Side-chain replacements in a minibinder against a Fibrobacteraceae UPF0102 protein

The starting design is a 63-residue minibinder that lays its first helix and several strands against the UPF0102 protein SAMN05720468_11469 from Fibrobacteraceae. All structures and binding effects here are predicted by computation, and none is measured at the bench.

Target sequence: MNKNPQDINASKTNNKPKGNFVETQASAFLMRQGFKILARNYAYRGGELDIVAQENETIVFVEVKSVWNNQQGNPAARVNRDKQKKIWQTACHFLSTQKEFAPKGFDTPCRFDVLSARMYQKPLTFSHIRNAFEGSQVIPRC

Starting design: SLTPAEREVLREGREMVREAIRENGLEEIELPREIDGFRYRFFRDKSGRLYAAVDDAYIYYAQ

At the binder's N-terminus, S1, T3 and E6 hydrogen-bond to a target strand at K36 and I37, and E6 adds a salt bridge to K36. Binder V9, L10 and M16 rest along the target helix bearing F21, T24, A28 and M31, while binder E12 reaches target T24 and R40. From the binder's strands, F38, Y40 and V54 gather around target R32, Y51 meets target P123, and Y58 lies against target Q25, A28, F29 and F126. The backbone of binder A57 and I59 hydrogen-bonds to target Q25. Each mutant is made from the best design so far and compared with it, and all replacements are in the binder.

The first mutant, L10G, gives a large predicted loss. Leucine rests on target M31, whereas glycine holds no lasting contact. The binder shifts, picking up contacts elsewhere but pulling Y58 off target A28 and F29, and Y51 off target P123. Glycine probably costs both hydrophobic cover and helix stability.

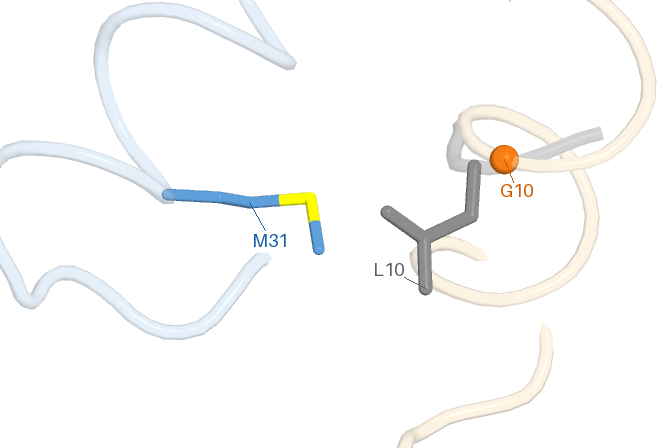
L10G beside target M31, with the old side chain gray, the new one orange and the target's residues blue. Throughout, dashed lines are the polar contacts of just the one model drawn; the description keeps to bonds found in a majority of the models.

With E12R, the modelled interface deteriorates sharply. Glutamate hydrogen-bonds to target T24 and pairs with target R40. Arginine only grazes target N20 and T24, and the backbone bond from binder I59 to target Q25 disappears. A positive charge beside R40 plausibly turns attraction into repulsion.

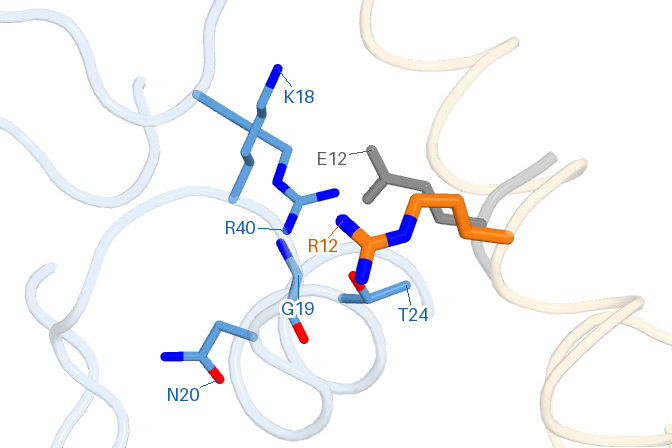
E12R with target K18, G19, N20, T24 and R40.

N24Q and Y58I together bring a predicted loss. Binder position 24 gives up only a faint touch on target K122. At 58, isoleucine keeps target A28 but misses Q25, F29 and F126, and the binder moves, parting Y51 from target P123. The missing ring is the likelier cause, though this pair does not isolate it.

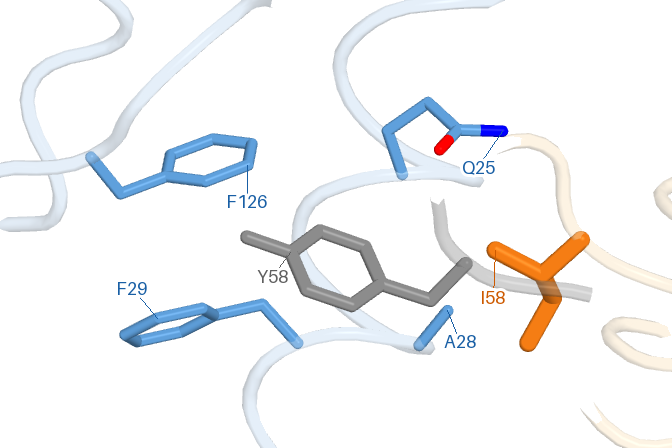
Y58I with target Q25, A28, F29 and F126.

The modelled interface deteriorates with E6N. Asparagine preserves the packing on target M31 and I37 and the hydrogen bond to the I37 backbone, but loses target K36. A shorter, neutral side chain cannot form that salt bridge, and a new contact from binder T3 to K36 apparently does not compensate.

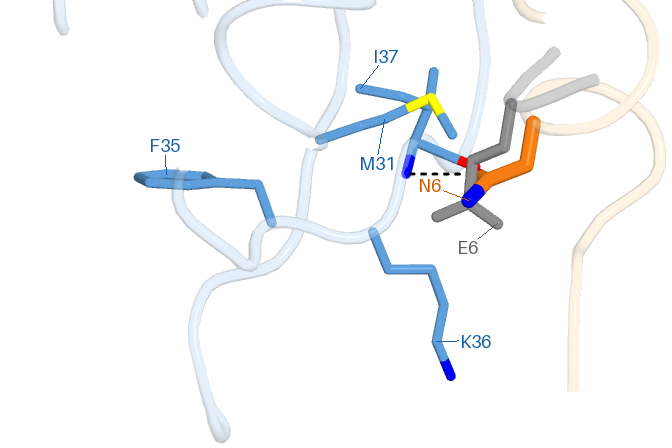
E6N with target M31, F35, K36 and I37.

Y58V, made alone, is a predicted loss. Of the tyrosine's partners, valine reaches only target A28. The binder slips, and its I59 backbone lets go of target Q25. This suggests that a small branched side chain cannot span the surface running out to target F29 and F126.

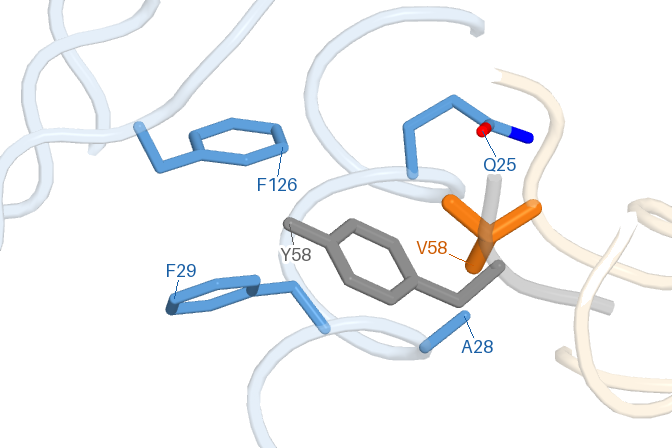
Y58V with target Q25, A28, F29 and F126.

For E12Y, the result is a predicted loss. Tyrosine merely brushes target T24, replacing neither the hydrogen bond there nor the salt bridge to target R40. The setback is smaller than with arginine, which fits an added penalty for positive charge.

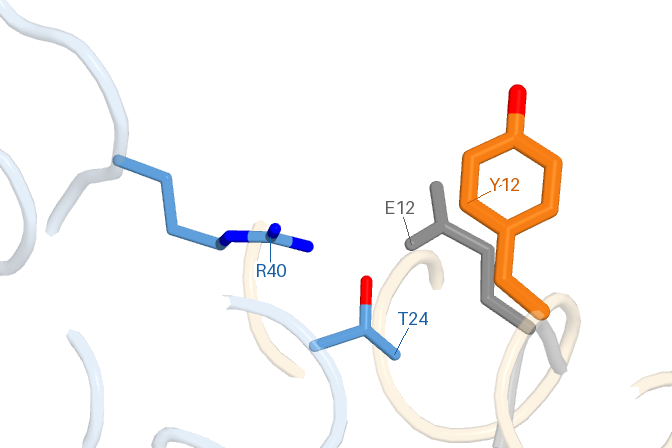
E12Y with target T24 and R40.

Combining E6Y with V54Q makes the modelled interface deteriorate severely. Beforehand, E6 engages target M31, K36 and I37, and V54 leans on target R32. The mutant cannot be placed reliably on the target, so its contacts are unknown and neither replacement can be singled out.

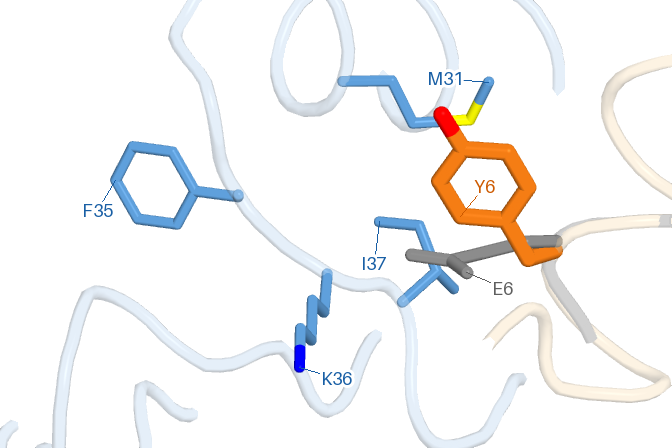
E6Y with target M31, F35, K36 and I37.

E6P produces a large predicted loss, and no dependable bound arrangement emerges. Proline lacks the charge that pairs with target K36, as well as the backbone hydrogen used in helical bonding. It may therefore both remove the salt bridge and distort the start of the binder helix.

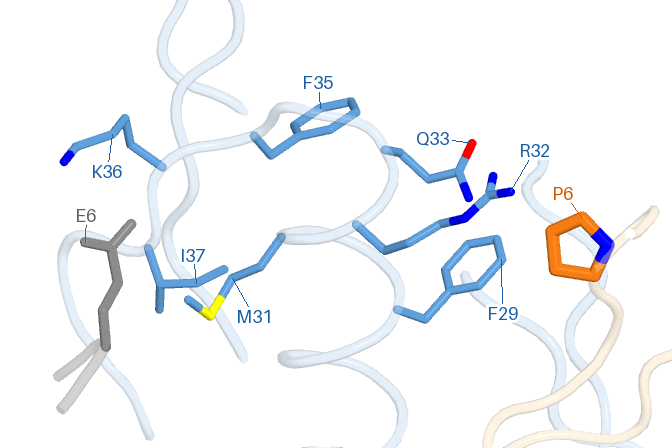
E6P laid onto the earlier design's pose, near target M31, R32, K36 and I37.

V9A with Y58H also gives a large predicted loss. Valine normally sits among target S27, A28, M31 and R40, and tyrosine reaches target F29 and F126. The mutant's position is uncertain. Shrinking both side chains may remove too much packing, but their shares cannot be separated.

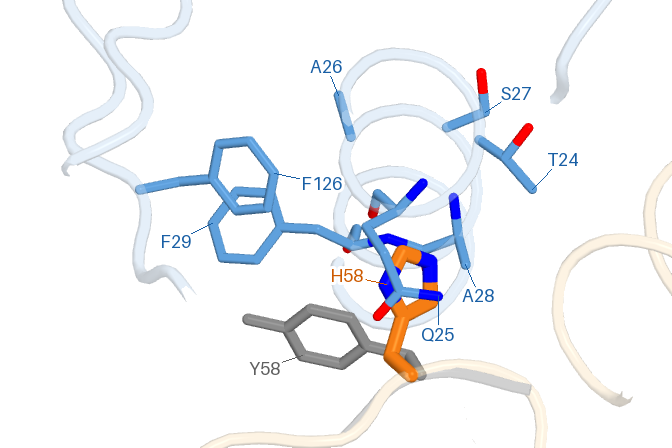
Y58H laid onto the earlier design's pose, near target Q25, A28, F29 and F126.

With M16Q, the modelled interface improves. Glutamine keeps methionine's packing against target F21 and T24 and adds a hydrogen bond to target Q25. Similar in length but tipped with an amide, it seems better matched to this partly polar patch. M16Q is carried forward in the best design so far.

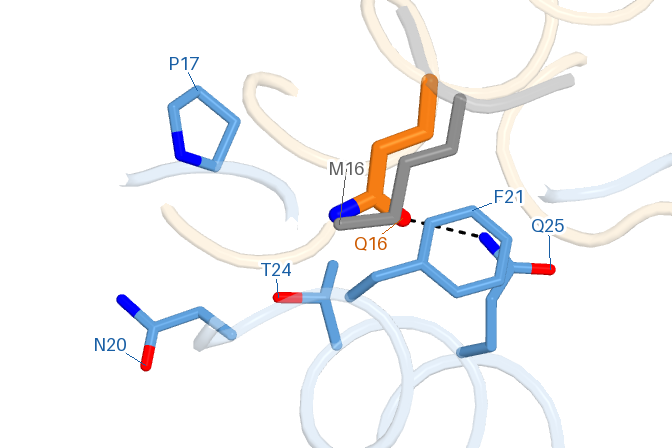
M16Q with target P17, N20, F21, T24 and Q25.

E6S plus L26E leads to a large predicted loss. Serine retains target M31 and the bond to the I37 backbone, but gives up the K36 salt bridge and the packing on K36 and I37. Binder position 26 loses its hydrophobic contact with target I8, and binder A5 leaves target A39. New contacts, including binder E8 on target R40, evidently fall short, and either replacement could be responsible.

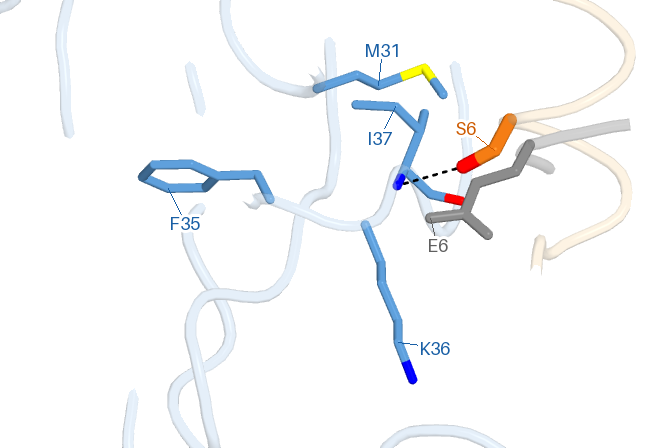
E6S with target M31, F35, K36 and I37.

Under V54P, the modelled interface deteriorates greatly. Both valine and proline lie against target R32, so the contacts do not explain the result. One possibility is that proline disturbs the backbone hydrogen bonding of the binder's third strand.

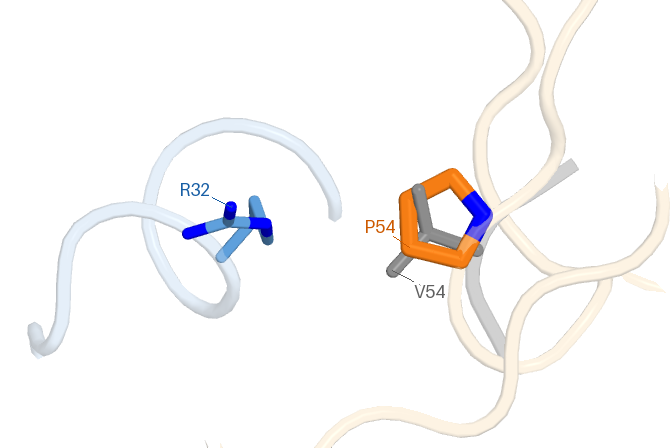
V54P beside target R32.

E6D and Y61P together leave the modelled interface essentially unchanged. Aspartate keeps target M31 and the bond to the I37 backbone, but loses the K36 salt bridge and some packing. Proline holds the tyrosine's contact with target P123 and adds target T125, while binder I59 also reaches P123. The retained negative charge may soften the loss, or the added contacts may offset it. Neither replacement is kept.

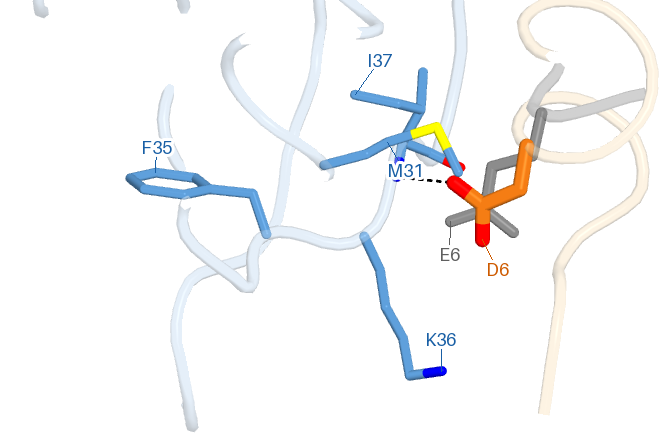
E6D with target M31, F35, K36 and I37.

E12F with A20I yields a predicted gain. Phenylalanine surrenders the polar bonds to target T24 and R40 and only skims target K16 and T24, and binder V9 loses touch with R40. Position 20 trades alanine's contact with target I8 for isoleucine's with target F21. Hydrophobic packing on that ring is a plausible source of the gain, particularly given the earlier loss with E12Y, but neither replacement is tested alone. Both join M16Q in the best design so far.

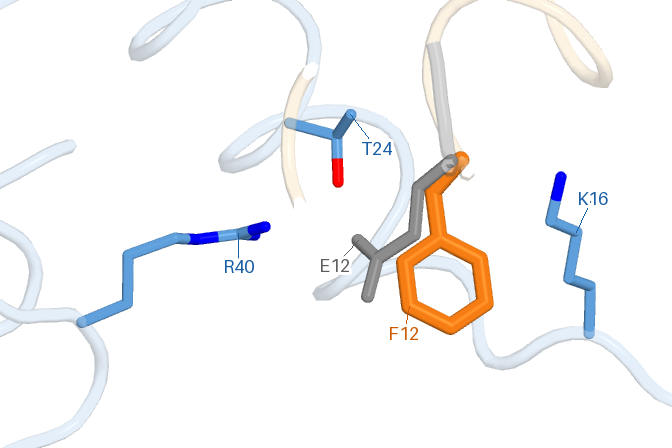
E12F with target K16, T24 and R40.

F12Y makes no appreciable predicted difference. Where phenylalanine lightly touches target K16 and T24, tyrosine settles against target K18 and G19. The added hydroxyl seems to offer no net benefit, and F12 stays.

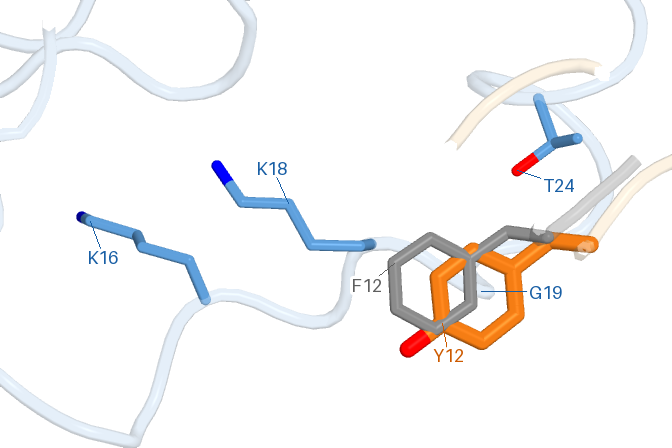
F12Y with target K16, K18, G19 and T24.

A large predicted loss follows Q16T with Y51M. The replacements remove the glutamine that contacts target F21, T24 and Q25 and the ring that covers target P123, and the mutant has no trustworthy placement. Threonine may be too short to reach Q25, and methionine may substitute poorly for a flat ring, but the effects are not separated.

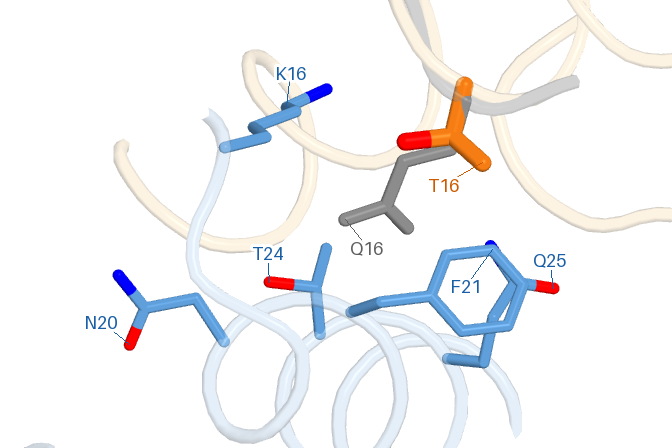
Q16T laid onto the earlier design's pose, near target F21, T24 and Q25.

With Y51N alone, the modelled interface deteriorates sharply, and the binding position is again unresolved. Aromatic rings often stack well on proline, so a small polar amide probably cannot match tyrosine against target P123. Tyrosine may also support the binder's own sheet.

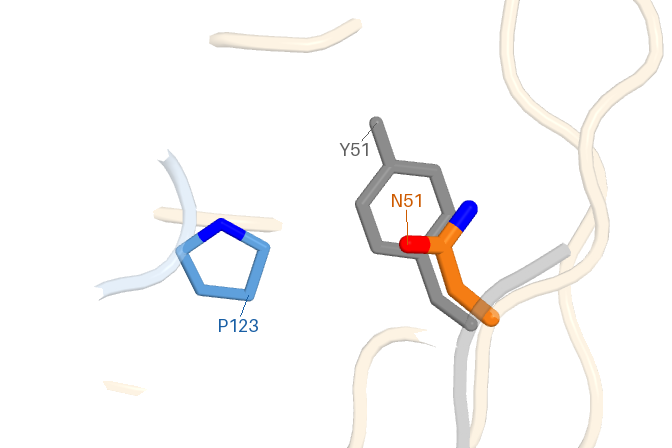
Y51N laid onto the earlier design's pose, beside target P123.

N24Y brings a predicted gain. Asparagine has no persistent target contact here, whereas tyrosine reaches K122 in a target loop, and binder E8 gains contact with target K18. The ring likely offers a broad surface for the lysine's hydrocarbon stem, a contact that glutamine did not make earlier. N24Y is carried forward.

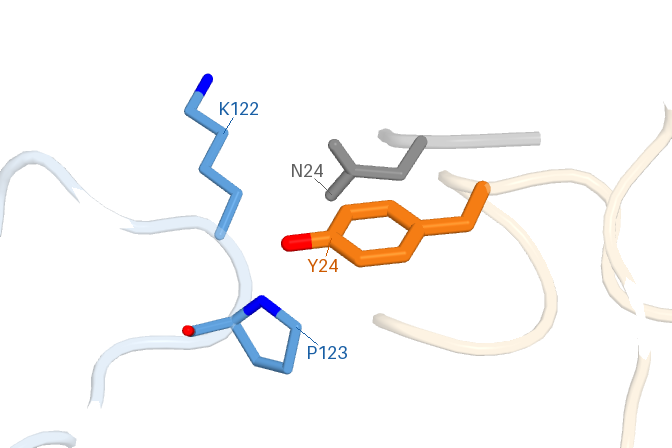
N24Y with target K122 and P123.

V9E paired with L10F gives a large predicted loss. Both original side chains press on target M31, and valine also meets target S27, A28 and R40. No reliable complex is predicted for the mutant. Burying a charge at 9 or crowding a ring in at 10 could each be the cause.

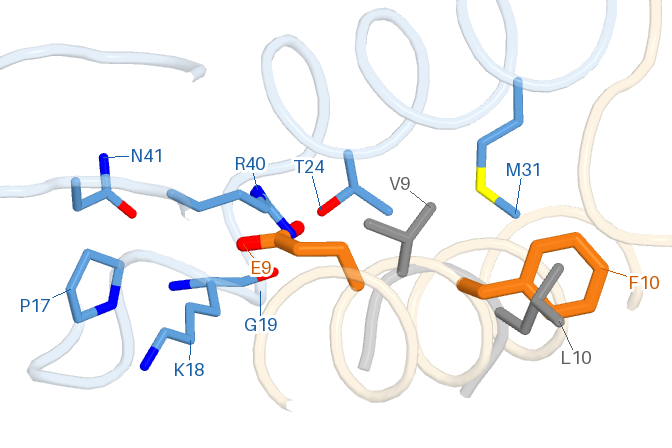
V9E and L10F laid onto the earlier design's pose, with target residues including T24, M31 and R40.

The best design overall carries E12F, M16Q, A20I and N24Y. It shows a large predicted gain over the start, and its interface is modelled with confidence.

Final design: SLTPAEREVLRFGREQVREIIREYGLEEIELPREIDGFRYRFFRDKSGRLYAAVDDAYIYYAQ

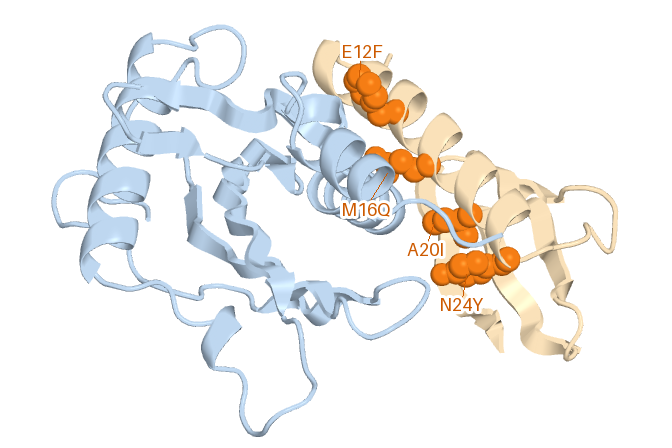
The whole final complex, with the target pale blue, the binder pale orange and the side chains that differ from the start as orange spheres.

Against this target, the predictions favor a binder helix held at both ends. Near its start, they favor an acidic residue at 6, beside target K36 and I37, with hydrophobic V9 and L10 over target M31. Farther along, they favor glutamine at 16, which in the final model hydrogen-bonds to target Q25 and the G19 backbone, and tyrosine at 24 against target K122. Isoleucine at 20 and phenylalanine at 12 are supported as a pair, with I20 on target F21 and F12 ending up on target K18 and G19.

On the binder's strands, the predictions favor tyrosine at 51 for target P123, tyrosine at 58 for target A28, F29 and F126, and valine at 54 beside target R32. They disfavor glycine at 10, proline at 6 or 54, arginine at 12, a neutral residue at 6, and smaller side chains at 51 or 58.